Biochemist: The target is a DUF4177 domain-containing protein from Bacillota, possibly just one domain of it: MKKYEYVRVSITGLSGRYGYSDGRGVMSPREVIDSYAAKGYSYKGMLPVGLRGSHGAVAEYDLVFETEV

The starting binder is a nanobody, numbered sequentially along its chain: QVKLEESGGGSVQTGGSLRLTCAASGRTSSIGVMGWFRQAPGKEREFVSGINRYGDYTGYADSVKGRFTISRDNAKNTVDLQMNSLKPEDTAIYYCAAKDSPLLTYLEEDYDYWGQGTQVTVSS

The two are predicted to dock like this:
Amino acid sequence: MKKYEYVRVSITGLSGRYGYSDGRGVMSPREVIDSYAAKGYSYKGMLPVGLRGSHGAVAEYDLVFETEV
Amino acid sequence: QVKLEESGGGSVQTGGSLRLTCAASGRTSSIGVMGWFRQAPGKEREFVSGINRYGDYTGYADSVKGRFTISRDNAKNTVDLQMNSLKPEDTAIYYCAAKDSPLLTYLEEDYDYWGQGTQVTVSS
């Protein structure tokens, strides 16, 4: 049976790049992927969550992780 | 143990440049983030810049964006802060800091290792 987890990434004020933020700090998407892999999750891709501006730039993504339970 | 040593501090005129270097030694393989804080006389220590261990994810305080650049050299275990267009308000003791976690944070209490500090003085 598969279990999915989702991590929201957005442009962070501190880095100016897409990243995870918990309000105290930021972490790159690459480091999030590495952290979940260490916990036995497989990275499956990303989902665009919202758009910004008239050009349709993606404001946020969800990184999708899968594991077996 | 991780030890951090700062170098490159000194005195310059307004508009000048300085390059700070932080050398890490000891058990450096666990370091996830390195960065710089500064403390001006009579003020609390504040975040200046940070960099992840890959060197591809950096953060800057708003007051230094566009003027300061952080970089790292993994072969030497050093992190540099290039400070351009220096202003009198940049005068402070600059501290190198490092933490084991990959979370790049501006909060000094989240950093595990600290250098002794190097003085930077910018005159008008």

Structural biologist: Every structure and binding effect we discuss is computed rather than measured.

Biochemist: What does Gly59Tyr, in the binder's CDR2, do?

Structural biologist: It ranks lower than the starting design, which remains the running best. Neither has a reliable docked position, so contacts cannot explain the difference.

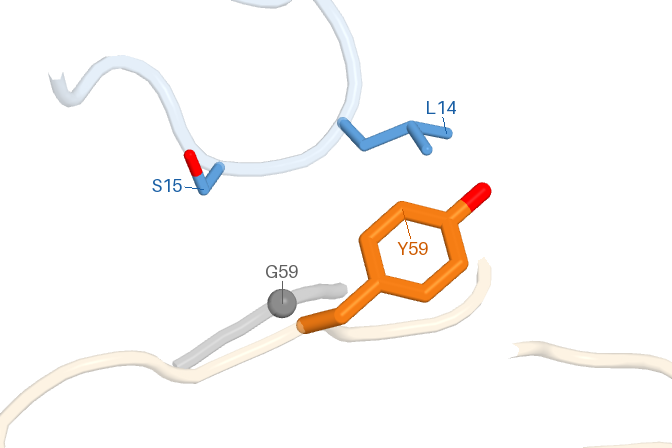
Gly59Tyr near target Leu14 and Ser15, with the old side chain gray, the new one orange and target residues blue. Only one of the repeated predictions is pictured each time, with dashes for its possible hydrogen bonds; only those that persist from model to model count as bonds in the text.

Biochemist: And its neighbor, Thr58Asp?

Structural biologist: The modelled interaction gets stronger, making this the running best. A credible pose now appears, with Asp58 forming a salt bridge to target Arg17. Pairing those opposite charges may help settle the loop.

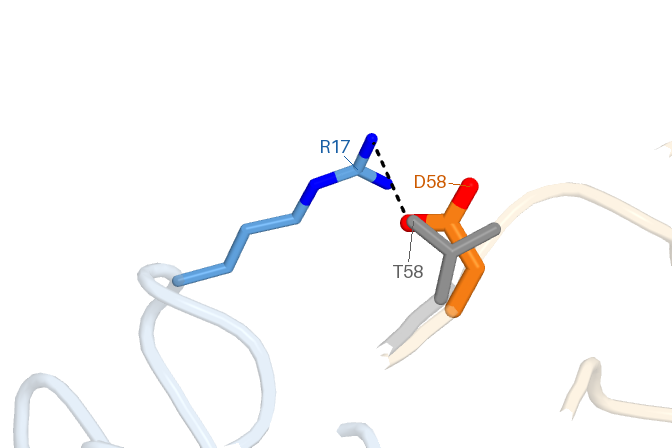
Thr58Asp with target Arg17.

Biochemist: What about Tyr54Glu in CDR2 together with Leu103Arg in CDR3?

Structural biologist: That mutant scores below the running best. Tyr54 lies against target Arg30 and Glu31 and hydrogen-bonds to Asp34, whereas Glu54 loses those contacts and puts negative charge near Glu31. Arg103 keeps leucine's contacts with target Gly25 and Val26, adds Met27 and a salt bridge to Asp22, but approaches the positive Arg24. Either repulsion could be responsible.

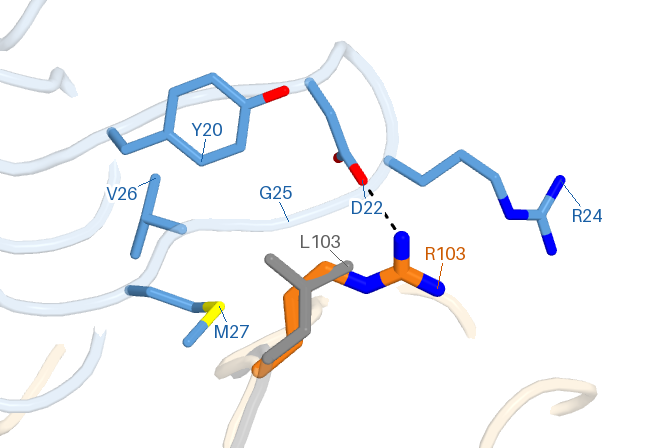
Leu103Arg with target Tyr20, Asp22 and Arg24 through Met27.

Biochemist: How does Tyr106Lys in CDR3 fare?

Structural biologist: It is predicted to be advantageous and joins Asp58 in the running best. The tyrosine only grazes target Gly23 and Arg24, while the lysine rests on target Leu14, presumably using the hydrocarbon part of its side chain. That may outweigh the lost hydrogen bond between binder Asn52 and target Glu31.

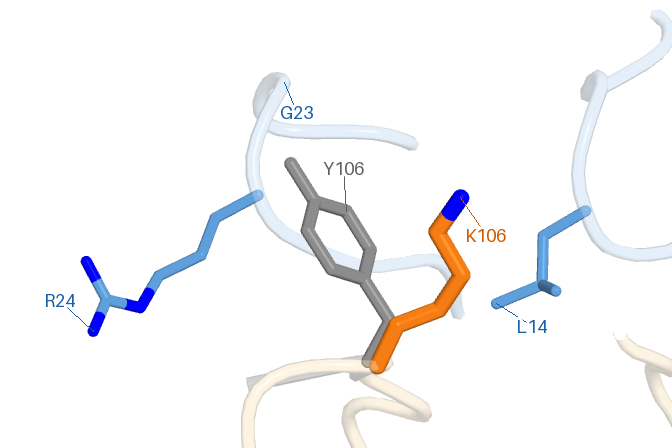
Tyr106Lys with target Leu14, Gly23 and Arg24.

Biochemist: Suppose we add Gly32Tyr in CDR1 and Leu107Arg in CDR3.

Structural biologist: The pair ranks higher, and both substitutions enter the running best. Tyr32 packs against target Glu31, which glycine hardly reaches. Arg107 leans on target Arg24 as leucine does, despite their matching charges, and binder Asp110 loses its salt bridge to that arginine. Elsewhere, binder Arg53 gains a salt bridge to Glu31, Tyr57 a hydrogen bond to the target's Arg17 backbone, and Leu103 a contact with target Met27. Neither substitution can take the credit alone.

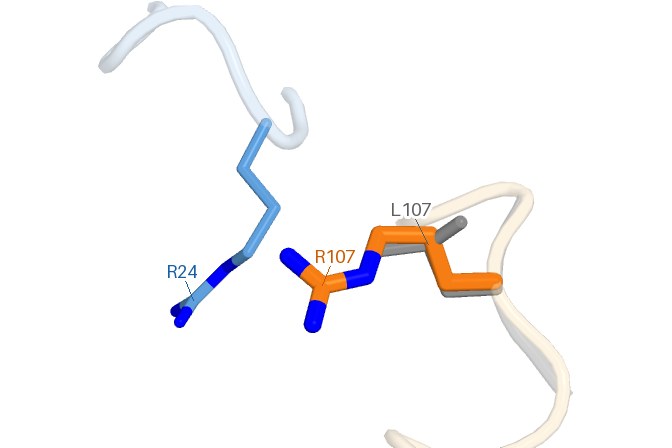
Leu107Arg with target Arg24.

Biochemist: What if Arg107Glu reverses that charge?

Structural biologist: It is predicted to be tolerated, with no real gain, so Arg107 stays. Glutamate still lies against target Arg24, the like-charge pairing disappears, and binder Asp110 recovers its salt bridge. Apparently the charge at 107 matters little here.

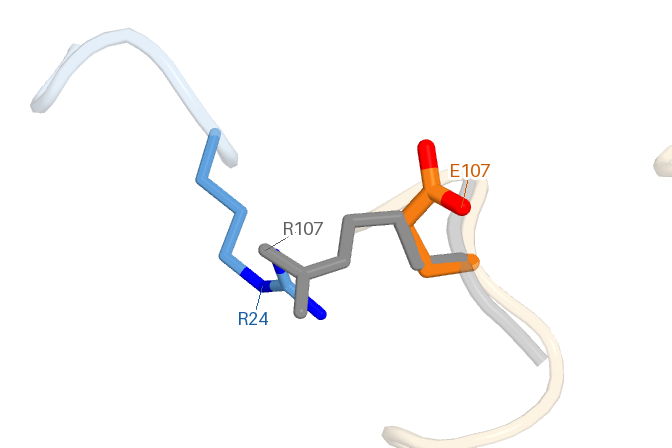
Arg107Glu with target Arg24.

Biochemist: And going back to threonine with Asp58Thr?

Structural biologist: The mutant scores level with the running best, which keeps Asp58. By now the aspartate no longer bridges to target Arg17, and either residue merely brushes target Leu14 and Ser15. Binder Tyr57 loses its bond to the Arg17 backbone, while Asp110 pairs with target Arg24. The aspartate's early benefit seems to depend on its surroundings.

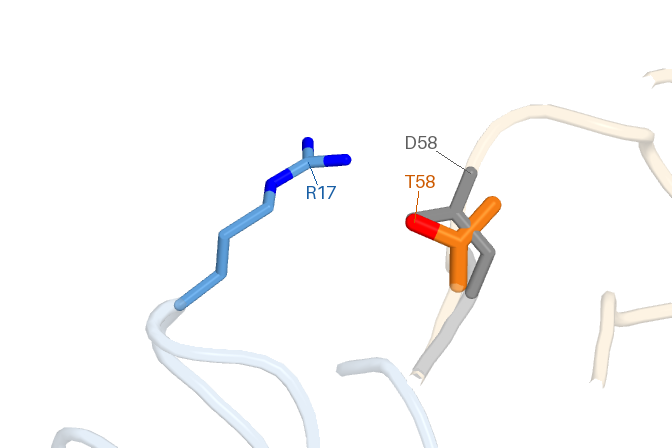
Asp58Thr with target Arg17.

Biochemist: What happens with Leu103Ile?

Structural biologist: The ranking is essentially unchanged, and leucine stays. Isoleucine keeps target Gly25, Val26 and Met27 but loses Tyr20, and binder Tyr32 comes off target Glu31. Either branched hydrophobic side chain seems to suit this patch.

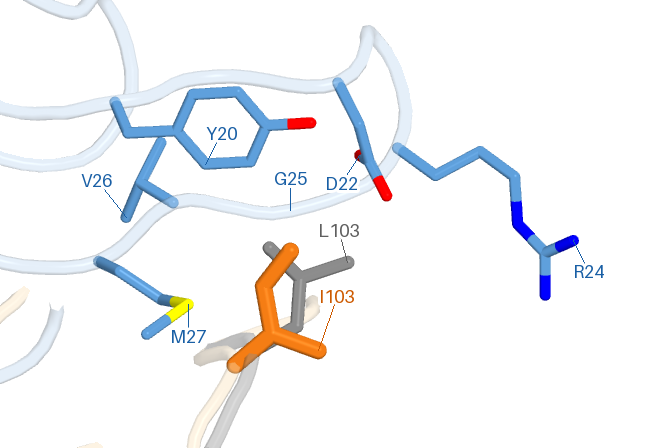
Leu103Ile with target Tyr20, Asp22 and Arg24 through Met27.

Biochemist: How about Asp58His combined with Arg107Asp?

Structural biologist: The calculation strongly disfavors them. His58 adds only a glancing touch on target Arg17, binder Asp107 and Asp110 both form salt bridges to target Arg24, and Leu103 loses target Tyr20. These contacts do not explain so large a drop, and we cannot assign it to either substitution.

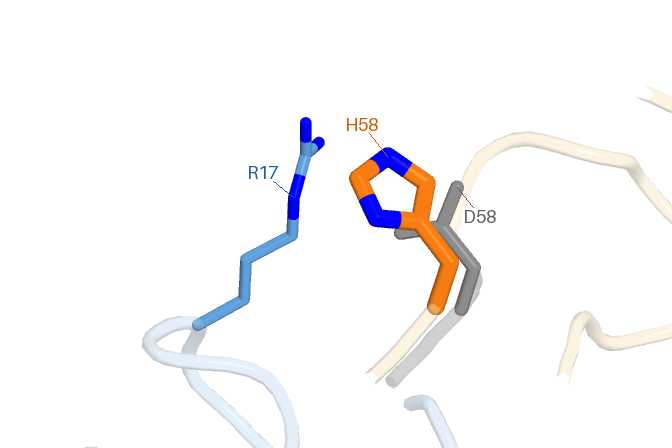
Asp58His with target Arg17.

Biochemist: What does Tyr57Ile do in CDR2?

Structural biologist: The modelled interaction gets much weaker. Tyr57 nestles among target Ser15, Arg17, Tyr18, Val26, Met27 and Ser28, hydrogen-bonding to Ser15 and to the backbone of Arg17 and Tyr18. With isoleucine, no dependable pose remains. A shorter, branched side chain without a hydroxyl probably cannot reproduce that network.

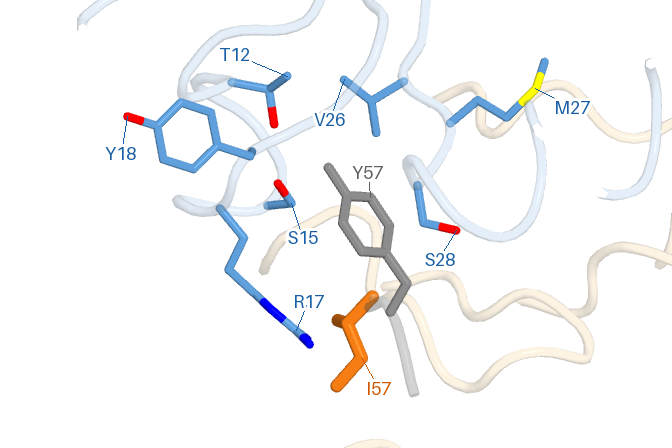
Tyr57Ile laid onto the earlier design's pose, with target Thr12, Ser15, Arg17, Tyr18 and Val26 through Ser28.

Biochemist: And Tyr54Val in the same loop?

Structural biologist: It ranks far lower than the running best. Valine scarcely reaches target Arg30, giving up tyrosine's packing on Arg30 and Glu31 and its hydrogen bond to Asp34. Binder Tyr32 also loses its contact with Glu31, Arg53 its salt bridge, and Tyr57 its bond to the target's Arg17 backbone. As the earlier glutamate also suggests, this spot on the target's helix seems to need tyrosine's reach and ring.

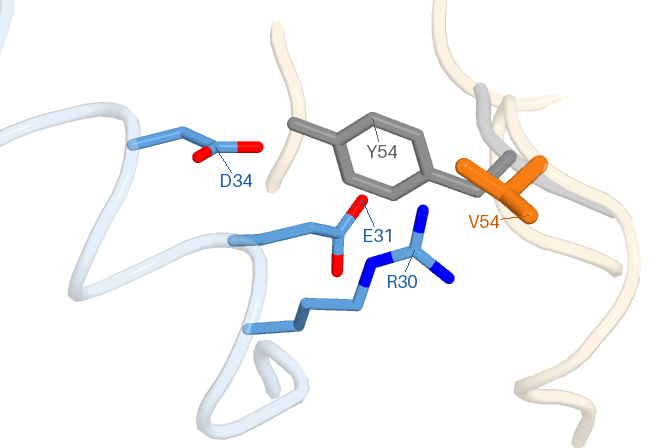
Tyr54Val with target Arg30, Glu31 and Asp34.

Biochemist: Where does Leu104Tyr, in CDR3, land?

Structural biologist: It scores below the running best. The backbone hydrogen bond to target Val26 survives, but leucine's packing against Leu14 and Val26 goes. Binder Phe47 also leaves Leu14, Tyr32 leaves target Glu31, and Asp56 trades its salt bridge with target Arg30 for a hydrogen bond to Ser28. Despite some new contacts elsewhere, the larger, more polar ring appears to fit this hydrophobic spot poorly.

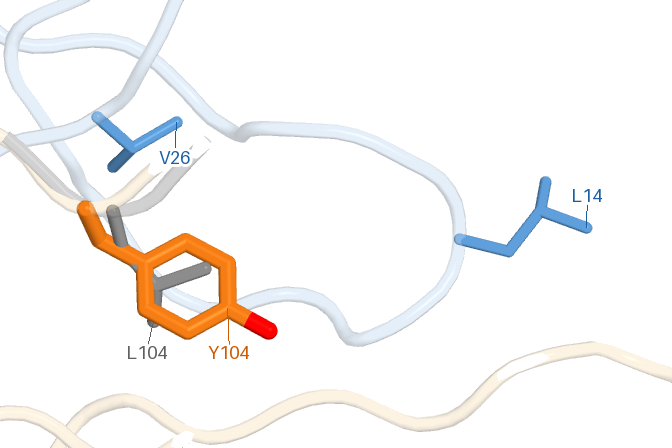
Leu104Tyr with target Leu14 and Val26.

Biochemist: What about a flexible side chain at 57, with Tyr57Met?

Structural biologist: That is predicted to be severely damaging. Tyrosine's web of contacts gives way to a complex with no trustworthy pose. Methionine is long and hydrophobic but lacks both the flat ring and the hydroxyl, which may be why it fails to anchor the loop.

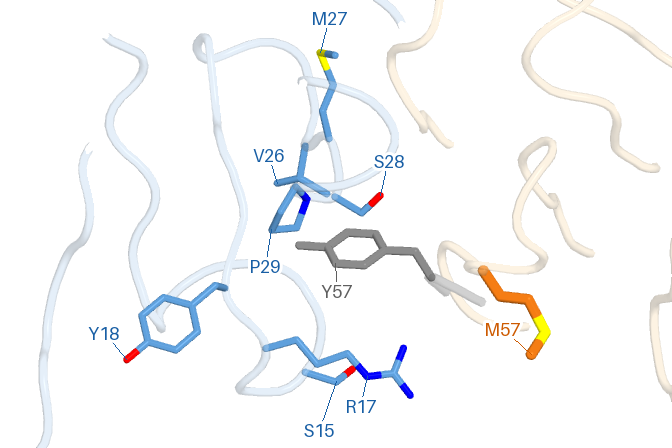
Tyr57Met with target Ser15, Arg17, Tyr18 and Val26 through Pro29.

Biochemist: And Tyr57Phe alongside Leu103Pro?

Structural biologist: This mutant scores far below the running best. Phe57 retains most of tyrosine's packing but loses target Tyr18 and all the hydrogen bonds. Pro103 keeps target Gly25 and Met27 while losing Tyr20 and Val26. Other polar contacts reshuffle: binder Asp58 regains target Arg17, for instance, while Arg53 loses its salt bridge to target Glu31. The missing hydroxyl is a plausible cause, but proline could contribute too.

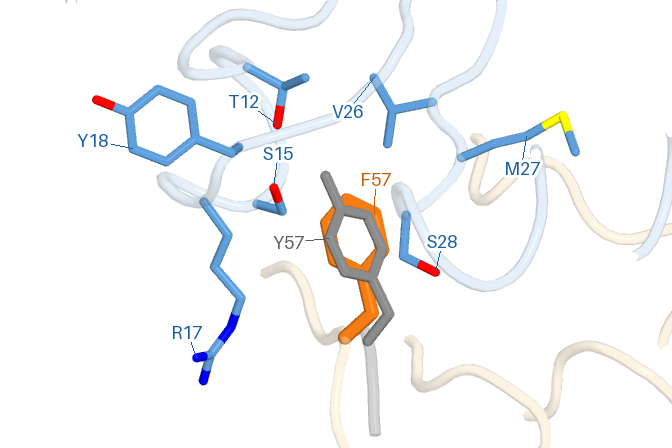
Tyr57Phe with target Thr12, Ser15, Arg17, Tyr18 and Val26 through Ser28.

Biochemist: How does the larger ring of Tyr57Trp do?

Structural biologist: It is heavily disfavored by the calculation. Tryptophan keeps target Arg17, Val26 and Ser28 and reaches Thr12 and Gly19, but loses Ser15, Tyr18, Met27 and tyrosine's hydrogen bonds. Binder Phe47 also comes off target Leu14. Aromatic bulk alone seems insufficient; every replacement here lacks tyrosine's combination of ring and hydroxyl.

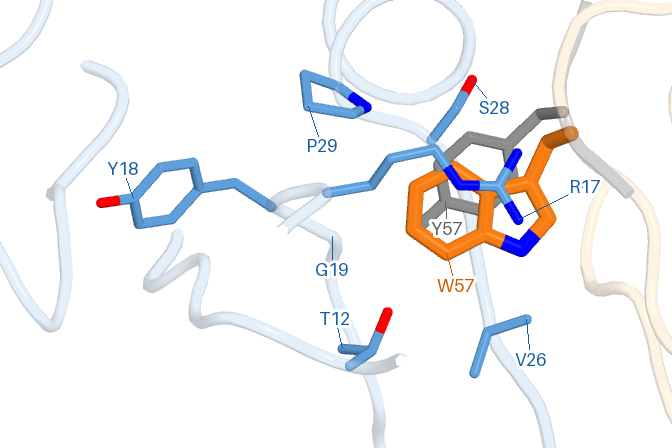
Tyr57Trp with target Thr12, Arg17, Tyr18, Gly19, Val26, Ser28 and Pro29.

Biochemist: What does Thr105Leu do in CDR3?

Structural biologist: The modelled interaction becomes far weaker. Threonine sits against target Arg24 and Gly25, whereas the leucine mutant cannot be placed with confidence. There may be too little room for a larger, nonpolar side chain, though without a pose that remains a guess.

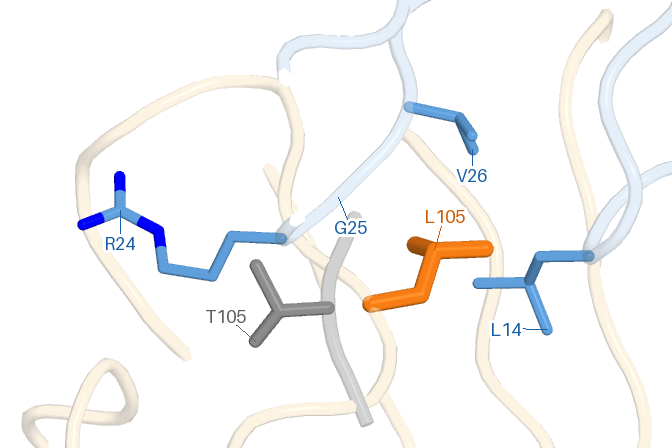
Thr105Leu laid onto the earlier design's pose, with target Leu14, Arg24, Gly25 and Val26.

Biochemist: Which design comes out best overall?

Structural biologist: The one carrying Gly32Tyr, Thr58Asp, Tyr106Lys and Leu107Arg. It ranks far higher than the start, with a moderately confident predicted interface.

Its sequence is: QVKLEESGGGSVQTGGSLRLTCAASGRTSSIYVMGWFRQAPGKEREFVSGINRYGDYDGYADSVKGRFTISRDNAKNTVDLQMNSLKPEDTAIYYCAAKDSPLLTKREEDYDYWGQGTQVTVSS

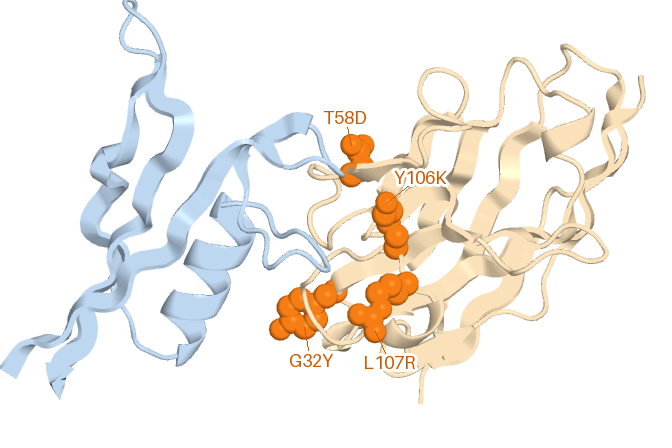
The whole final complex, with the target pale blue, the binder pale orange and side chains that differ from the start as orange spheres.

Biochemist: So what does this target want from a binder?

Structural biologist: In CDR2, the predictions favor tyrosine at 57, packing and hydrogen-bonding between the target's Ser15–Tyr18 and Val26–Ser28 stretches, and tyrosine at 54 against the helix bearing Arg30, Glu31 and Asp34. Binder Arg53 and Asp56 supply salt bridges to Glu31 and Arg30, and Tyr32 rests on Glu31, though their separate contributions are untested.

In CDR3, they favor leucine or isoleucine at 103 over target Gly25 to Met27, leucine at 104 against target Leu14 and Val26, compact threonine at 105, and lysine over tyrosine at 106. In the best design, position 58 accepts aspartate or threonine, and 107 accepts arginine or glutamate.

The calculations argue against replacing either CDR2 tyrosine, enlarging 104 or 105, or combining His58 with Asp107. An extra salt bridge is no guarantee of better predicted binding, so preserve the close packing and hydrogen bonds first.